# Side-chain recognition between a minibinder and a DUF1476 protein

The target is a DUF1476 domain-containing protein from Aurantimonadaceae, and the sequence used may be one domain of it. Its site combines helical surface with a short stretch of loop.

Target sequence: MSLNDRGHDHEGRYAHDEERKFRIEARATKLLGLWAAGKLGKTGTDGEAYAAQLVNLDLGAAGPQDVFARIRADFDAAGVQQSDHQIERHRTECLEEAEKQVAAS

The binder, a helical miniprotein of 92 residues, starts as: GPKEIIDVFKGQRKILVGDPKISNPEDRKFIEKLLKELIDVQAKTIDKILEVLDNDDLSSEEKQKKFADLKKDAEGDTDKILRKARRAMRSQ

A model of the two together, with the target as the first chain:
């Protein structure tokens, strides 16, 4: 009776949670991509394009691990001296910031 | 939702790269071209998903309708890519 009504609330909550997670992940990866682009000397539209490629990689078939691998490879090729731990720490910071930005919207 | 749409691309990518008989260099180049095409369609689809999510004027029901339409579009686009792959291999 009232539990059936809660079933509909659960479906709405799952959709809202999925949408929120998708928005947070997209925002976090955009922030991470812009940071990485800066380290690679990419500015303006080149930096935005780099970040967009990472967002597509992250949200598409590959997921976040492939984003790390892409940044690692690009940094190594360019001689950017950022350790794996530095990249991981910045991703965590970007995720926290993205959570704040999505919550404020 | 967005996951269901992205899963369309995961399935099609797996089919394209999973054929163990693609050892011919010309066929491998063609499959690589099709994978790039798939990635381009995925990128455009992701942009559209984010546009729907960022549209504050849409009700939850309207968003779900748009996601269903995007999934159908993605299925159609990826089916076209797979048909190109099958057609090319048969001509071998």
């Amino acid at each position: 009776m009232s539990l059936n009504d809660r079933g509909h609330d659960h479906e709405g909550r799952y959709a809202h949670d999925e949408e929120r997670k998708f928005r947070i992940e997209a925002r976090a990866t955009k922030l991470l991509g812009l940071w990485a682009a800066g380290k690679l000397g990419k500015t303006g539209t080149d930096g935005e394009a780099y970040a967009a490629q990472l967002v597509n990689l992250d949200l598409g078939a590959a997921g976040p691990q492939d984003v790390f691998a892409r940044i690692r490879a690009d940094f190594d090729a360019a001689g950017v001296q950022q350790s794996d731990h530095q990249i991981e720490r910045h991703r965590t910071e970007c995720l926290e910031e993205a959570e704040k930005q999505v919550a404020a919207s | 939702g967005p996951k269901e749409i992205i899963d369309v691309f995961k399935g099609q990518r797996k089919i394209l790269v999973g054929d163990p008989k693609i050892s011919n260099p010309e066929d491998r180049k063609f499959i690589e071209k099709l994978l790039k095409e798939l990635i381009d369609v995925q990128a455009k689809t992701i942009d559209k998903i984010l546009e729907v999510l960022d549209n504050d004027d849409l009700s939850s029901e309207e968003k779900q309708k748009k996601f269903a339409d995007l999934k159908k579009d993605a299925e159609g686009d990826t089916d076209k890519i797979l048909r190109k792959a099958r057609r090319a291999m048969r001509s071998q």

One part of the target site includes Glu18, Glu19, Phe22, Arg23 and Ala26. Another runs from Val55, Asn56, Leu59 and Gly60 into the loop residues Ala61 and Ala62. All structures and binding effects described here are computed, not measured. Each round makes its swaps in the template, the best design so far, and is judged against it.

## 1. Gln42→Ile and Asp54→Tyr

On the binder's second helix, Gln42 hydrogen-bonds to target Asn56 and the Ala61 backbone and rests against Gly60. Binder Asp54 forms a salt bridge with target Arg23. With both swapped, computed binding goes down sharply, and the template stays. No reliable complex emerges. Lost polar pairing is a plausible cause, though neither swap is tested alone.

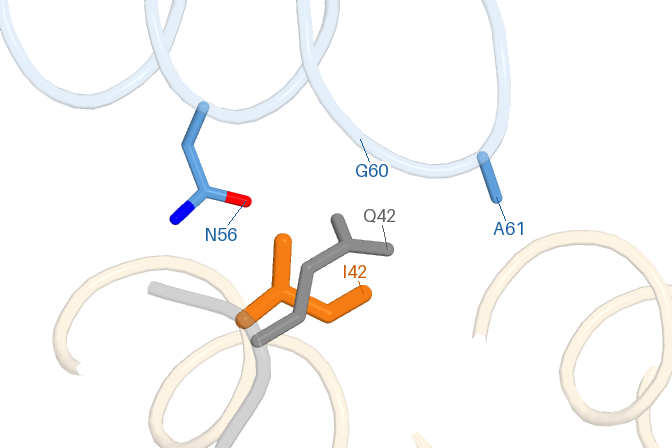
Gln42→Ile beside target Asn56, Gly60 and Ala61, with the old side chain gray, the new one orange and target residues blue. Here and below, any dashes link polar atoms that lie close in one sampled model; a bond that most other predictions lack is treated as absent in the text.

## 2. Lys10→Arg and Asp27→Thr

Lys10, on the binder's first helix, lies against target Ala61, while Asp27 on its second has no lasting target contact. The pair is expected to enhance affinity and enters the template. Arg10 keeps the packing and adds a hydrogen bond to the Ala61 backbone, whereas Thr27 finds no partner. A guanidinium group suits exposed loop carbonyls, which may explain the gain, although a contribution from Thr27 cannot be excluded.

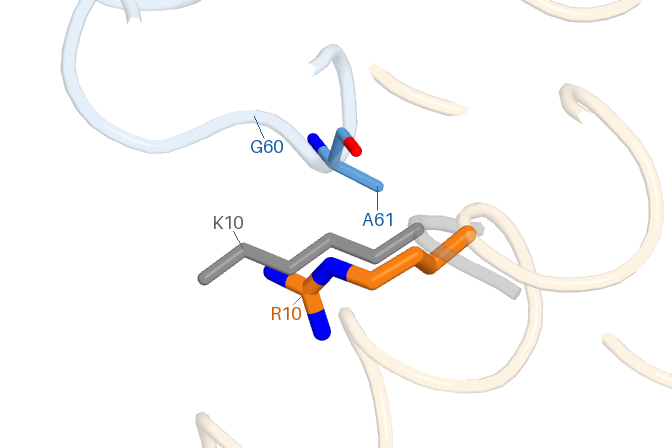
Lys10→Arg with target Gly60 and Ala61.

## 3. Gln42→Met

This round changes only binder Gln42, the partner of target Asn56, Gly60 and Ala61. By the model, the variant is less likely to bind, and it is set aside. Methionine still touches Gly60 but loses the glutamine's hydrogen bonds. Binder Arg10 also trades its Ala61 packing for a bond to the target's Leu59 backbone. Similar length apparently cannot substitute for an amide.

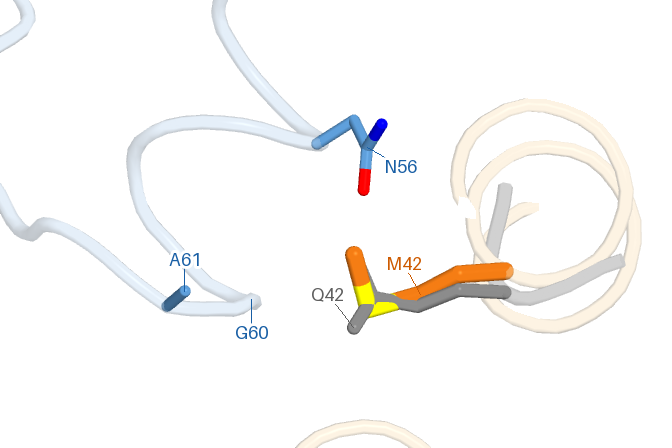
Gln42→Met with target Asn56, Gly60 and Ala61.

## 4. Lys3→Glu and Val8→Gly

In the binder's first helix, Lys3 has a backbone hydrogen bond with target Glu18, and Val8 makes no steady target contact. The swaps are expected to hurt greatly and are dropped. The model cannot place this binder with confidence. Glu3 may be repelled by the target's nearby glutamates, and glycine may loosen the helix.

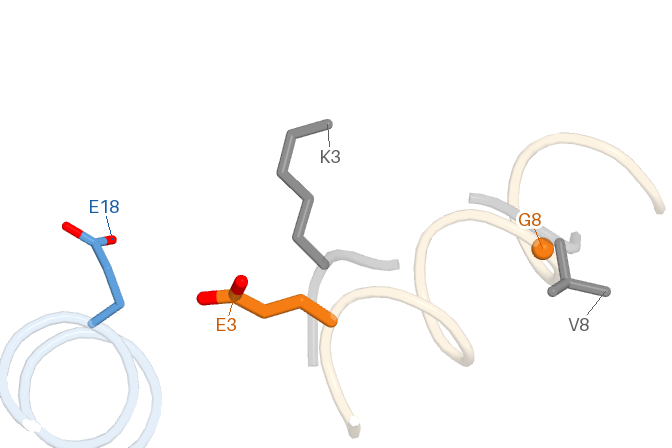
Lys3→Glu and Val8→Gly with target Glu18.

## 5. Arg10→Leu and Gln42→Tyr

Binder Arg10 and Gln42 both hydrogen-bond to the target's Ala61 backbone, and the glutamine also engages target Asn56 and Gly60. Computed binding falls steeply, leaving the template unchanged. There is no dependable structure to inspect. Leucine's side chain cannot donate a hydrogen bond and tyrosine may be too bulky, so the hold on the loop probably suffers.

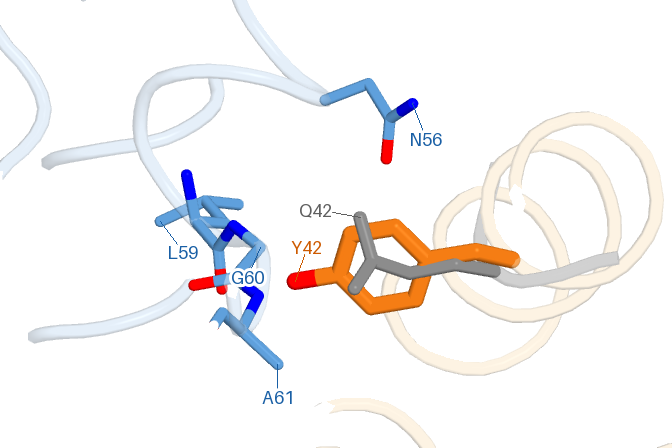
Gln42→Tyr laid onto the earlier design's pose, with target Asn56, Leu59, Gly60 and Ala61.

## 6. Ile6→Met and Ile46→Val

Ile6 in the binder's first helix touches target Phe22 and Gly60, and Ile46 in its second sits against target Asn56 and Leu59. Together the swaps are expected to reduce affinity, so the template stands. Met6 retains only Phe22, and Val46 only Leu59. Thinner packing is a likely cause, but this round alone cannot say at which position.

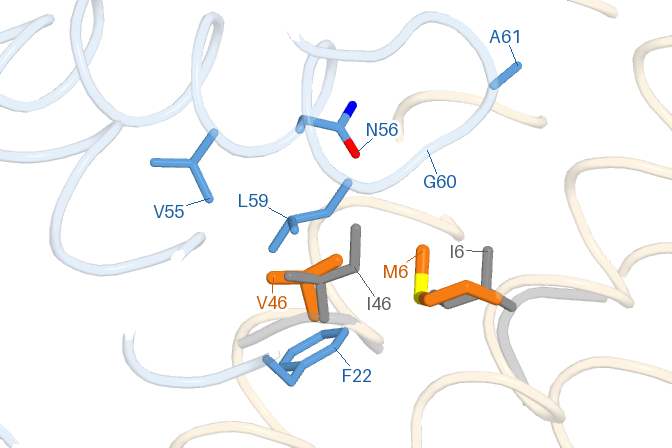
Ile6→Met and Ile46→Val with target Phe22, Val55, Asn56, Leu59, Gly60 and Ala61.

## 7. Arg10→Lys and Leu53→Glu

Binder Arg10 bonds to and leans on target Ala61. Leu53, on the binder's second helix, nestles among target Glu19, Phe22 and Arg23. The model finds the variant far less likely to bind, and it is discarded. No convincing arrangement is predicted. Since the starting design docks with Lys10, suspicion falls mainly on Glu53, which would put a negative charge beside an aromatic ring and another glutamate.

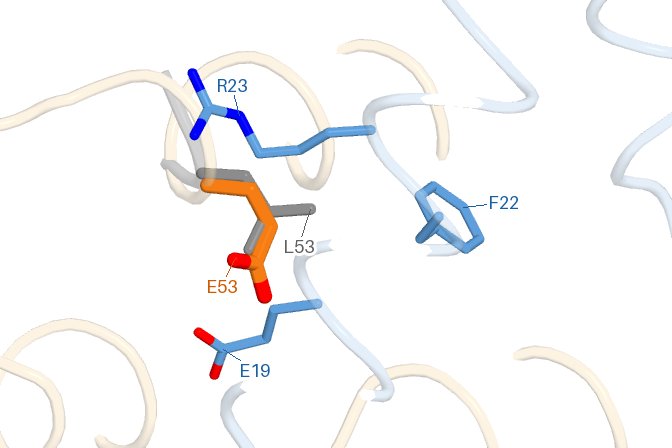
Leu53→Glu laid onto the earlier design's pose, with target Glu19, Phe22 and Arg23.

## 8. Arg10→Pro and Ala43→Val

Binder Arg10 engages target Ala61, while Ala43 on the binder's second helix fits against target Asn56. A large drop in computed binding follows, and neither swap is kept. The binder's placement is uncertain. Proline could distort the first helix as well as remove arginine's hydrogen bond, and branched valine could crowd Asn56.

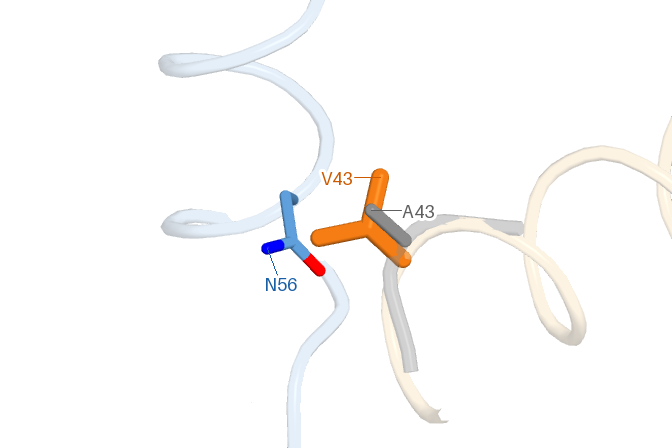
Ala43→Val laid onto the earlier design's pose, with target Asn56.

## 9. Ile6→Met

Binder Ile6, in contact with target Phe22 and Gly60, is now swapped alone. Computed binding goes up, and Met6 joins the template. It touches Phe22, but neither it nor binder Gln42 now rests on Gly60, so the contacts do not explain the gain. An unbranched side chain may simply suit the helix better. The comparison also points to Ile46→Val as the costly swap in round 6.

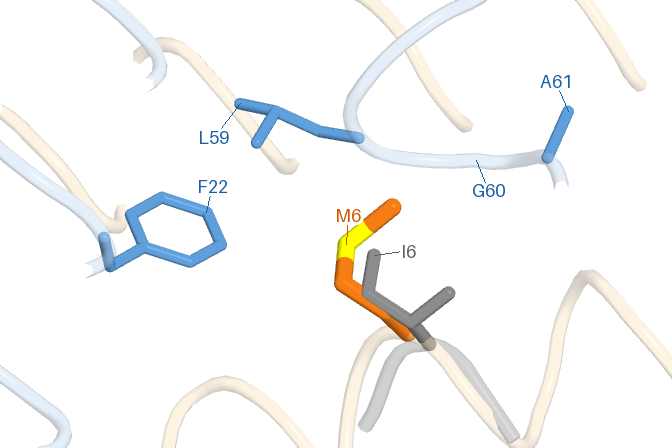
Ile6→Met with target Phe22, Leu59, Gly60 and Ala61.

## 10. Gly1→His

Gly1, just ahead of the binder's first helix, only grazes target Glu18. The swap is expected to hurt, and glycine stays. His1 reaches target Ala15, but the backbone hydrogen bond between binder Lys3 and Glu18 disappears. The larger residue may nudge the start of the helix out of position.

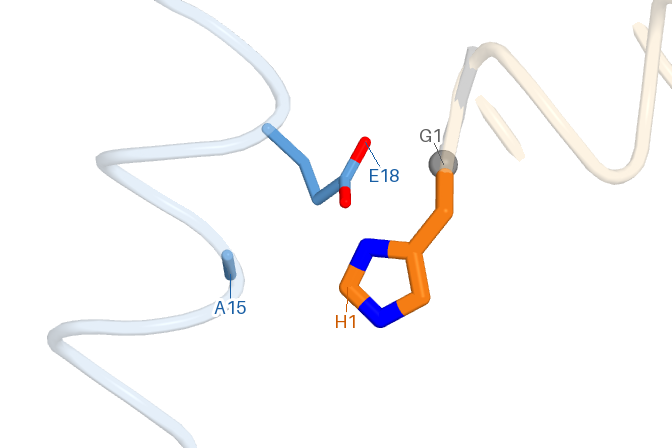
Gly1→His with target Ala15 and Glu18.

## 11. Ile46→Val and Leu53→Gln

Binder Ile46 covers target Asn56 and Leu59, and binder Leu53 covers target Glu19, Phe22 and Arg23. These swaps are expected to reduce affinity severely and are not retained. The model settles on no trustworthy complex. Shortening one side chain and making the other polar probably weakens packing on both parts of the site.

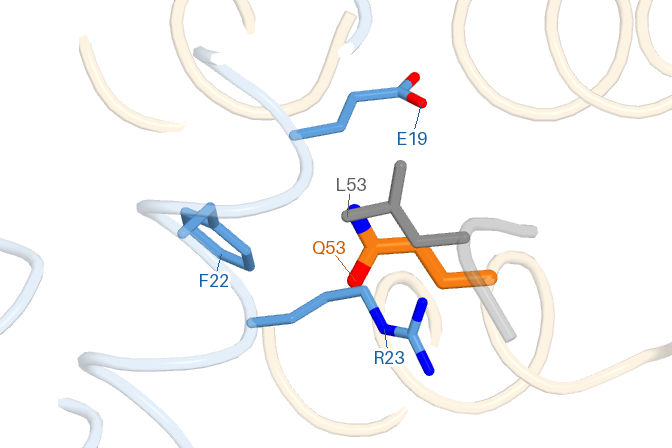
Leu53→Gln with target Glu19, Phe22 and Arg23.

## 12. Leu53→Met and Phe67→Tyr

Binder Leu53 meets target Glu19, Phe22 and Arg23, and Phe67 on the binder's third helix also leans on Glu19. By the model, binding becomes much less likely, so the template holds.

Met53 keeps leucine's partners, Tyr67 adds a hydrogen bond to Glu19, and binder Met6 gains target Leu59. However, binder Lys63 loses its salt bridge to Glu19, and binder Lys3 its bond to target Glu18. The new hydroxyl may displace Lys63, or methionine may fit less snugly.

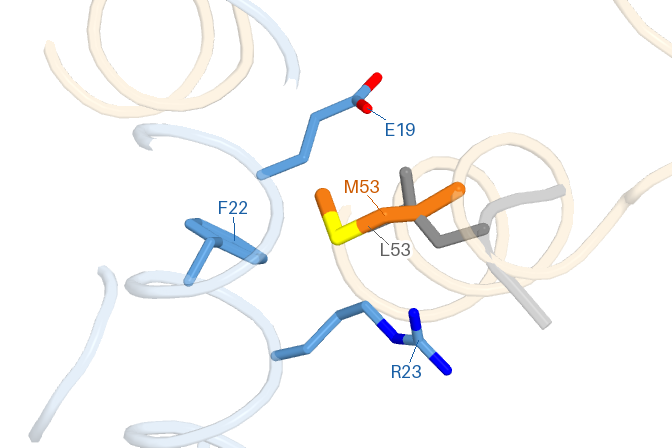
Leu53→Met with target Glu19, Phe22 and Arg23.

## 13. Asp19→Phe and Ile39→Asn

Asp19, on the binder's first helix, has no persistent target contact. Ile39, on its second, shares a backbone hydrogen bond with target Asn56. The pair is expected to help, and both swaps pass into the template. Asn39 keeps that bond, Phe19 makes no steady contact, and binder Met6 picks up target Leu59. These contacts explain little. A subtle reseating of the binder is possible, but neither swap can be credited alone.

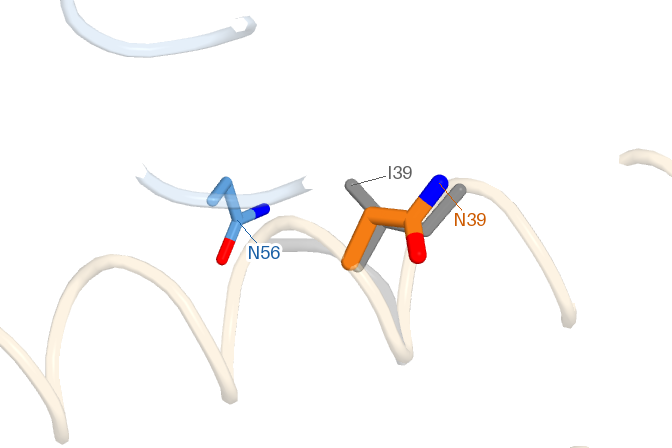
Ile39→Asn with target Asn56.

## 14. Arg10→Lys and Ile46→Met

Binder Arg10 now hydrogen-bonds to the target backbone at Leu59, Gly60 and Ala61, while binder Ile46 lies on target Asn56 and Leu59. Computed binding goes down a long way, and the variant is left behind.

Lys10 reaches only Ala61. Met46 adds target Phe22 and Val55, yet binder Asn39 and Gln42 lose hydrogen bonds to Asn56, as binder Lys3 does to target Glu18. Lysine seems unable to match arginine's spread of donors, and the longer methionine may push neighboring groups out of register.

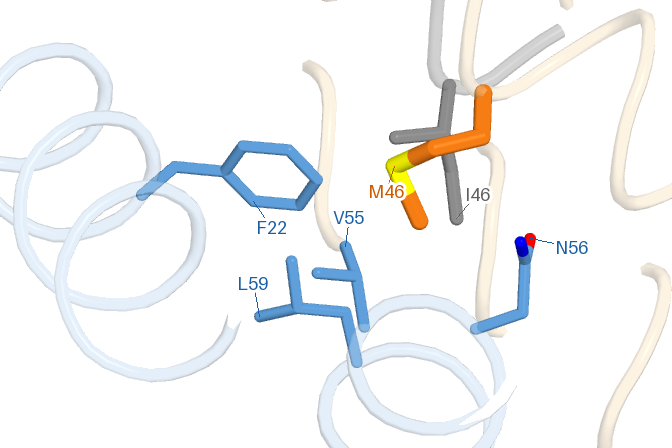
Ile46→Met with target Phe22, Val55, Asn56 and Leu59.

## 15. Leu53→Trp

The only change is at binder Leu53, amid target Glu19, Phe22 and Arg23. Tryptophan is expected to reduce affinity greatly, so leucine remains. No well-defined complex is predicted. The indole is probably too large, suggesting that this position needs a particular size as well as nonpolar character.

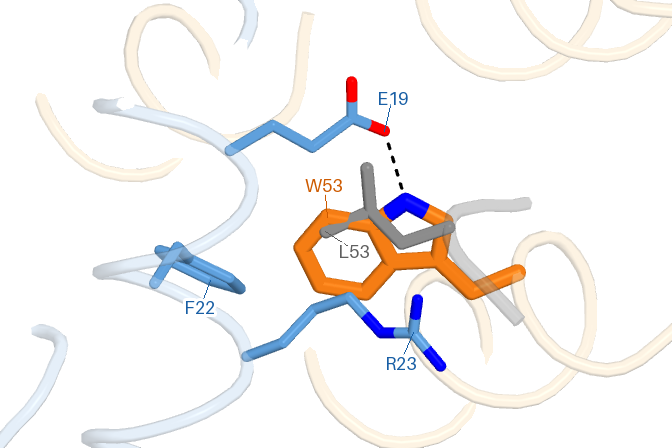
Leu53→Trp with target Glu19, Phe22 and Arg23.

## 16. Arg10→Ala and Gln42→Leu

Binder Arg10 holds the target backbone from Leu59 to Ala61, and binder Gln42 now bonds to both the side chain and backbone of target Asn56. The model makes this variant less likely to bind, and it is not adopted.

Ala10 merely brushes Gly60 and Ala61, and Leu42 touches Asn56 without hydrogen bonding. Binder Ile46 shifts from Asn56 to target Val55, binder Leu50 gains target Arg23, and binder Phe67 leaves target Glu19. The rearranged packing apparently fails to repay the lost hydrogen bonds.

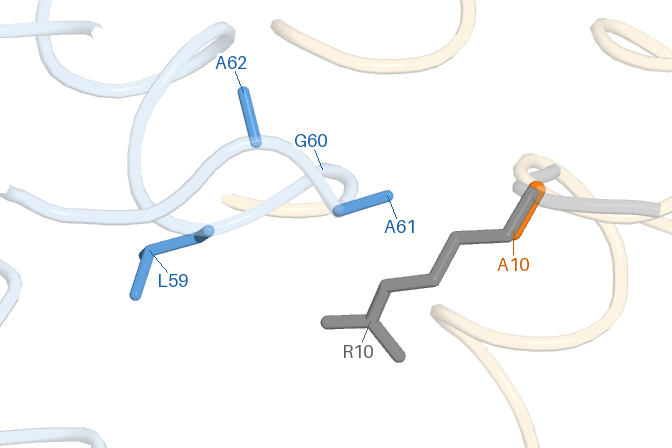
Arg10→Ala with target Leu59, Gly60, Ala61 and Ala62.

## 17. Arg13→Tyr and Leu53→Gln

Arg13, on the binder's first helix, scarcely reaches target Gly60, while binder Leu53 contacts target Glu19, Phe22 and Arg23. Computed binding drops heavily, and the template is retained.

Tyr13 lies against target Ala61 and Ala62. Gln53 bonds to the Glu19 backbone and touches Arg23 but gives up Phe22. Elsewhere in the binder, Pro2, Asn39 and Ala43 gain contacts while Lys3, Met6 and Arg10 lose some. Uncovering Phe22 is a plausible cost, consistent with round 11, although glutamine is never tested alone.

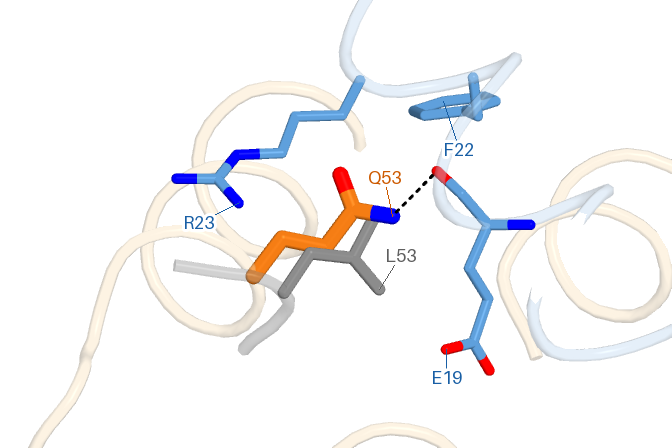
Leu53→Gln beside target Glu19, Phe22 and Arg23.

## What the target wants from a binder

The best design is that of round 13, carrying Ile6→Met, Lys10→Arg, Asp19→Phe, Asp27→Thr and Ile39→Asn. Its computed binding is far above that of the start, and its interface is predicted with confidence.

Final sequence: GPKEIMDVFRGQRKILVGFPKISNPETRKFIEKLLKELNDVQAKTIDKILEVLDNDDLSSEEKQKKFADLKKDAEGDTDKILRKARRAMRSQ

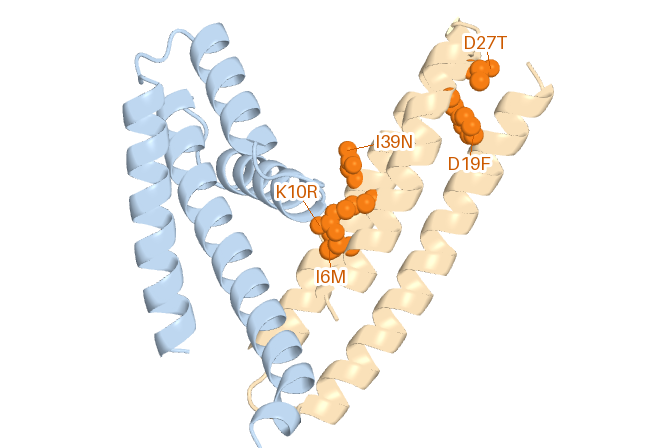
The final complex, with the target pale blue, the binder pale orange and side chains that differ from the start as orange spheres.

Around target Asn56 and the nearby loop, the predictions favor hydrogen-bonding side chains: arginine at binder position 10 for the exposed backbone, and glutamine at 42 for Asn56. Binder Asn39 and Ala43 add backbone hydrogen bonds there.

Across target Phe22 and Leu59, they favor medium-sized nonpolar residues: methionine at binder position 6, isoleucine at 46 and leucine at 53. Binder Pro2, Ile49 and Leu50 extend this surface but are never varied. At its charged edge, the best design pairs binder Asp54 with target Arg23, sets binder Lys63, Gln64 and Phe67 around target Glu19, and keeps the backbone bond from binder Lys3 to target Glu18.

Single swaps argue against tryptophan at binder position 53, methionine at 42 and histidine at 1, and a matched comparison argues against valine at 46. Paired swaps suggest, less certainly, avoiding polar residues at 53, negative charge at 3, and new glycine or proline within the first helix. Overall, the predictions favor close fit with the hydrogen bonds preserved over extra contacts gained at their expense.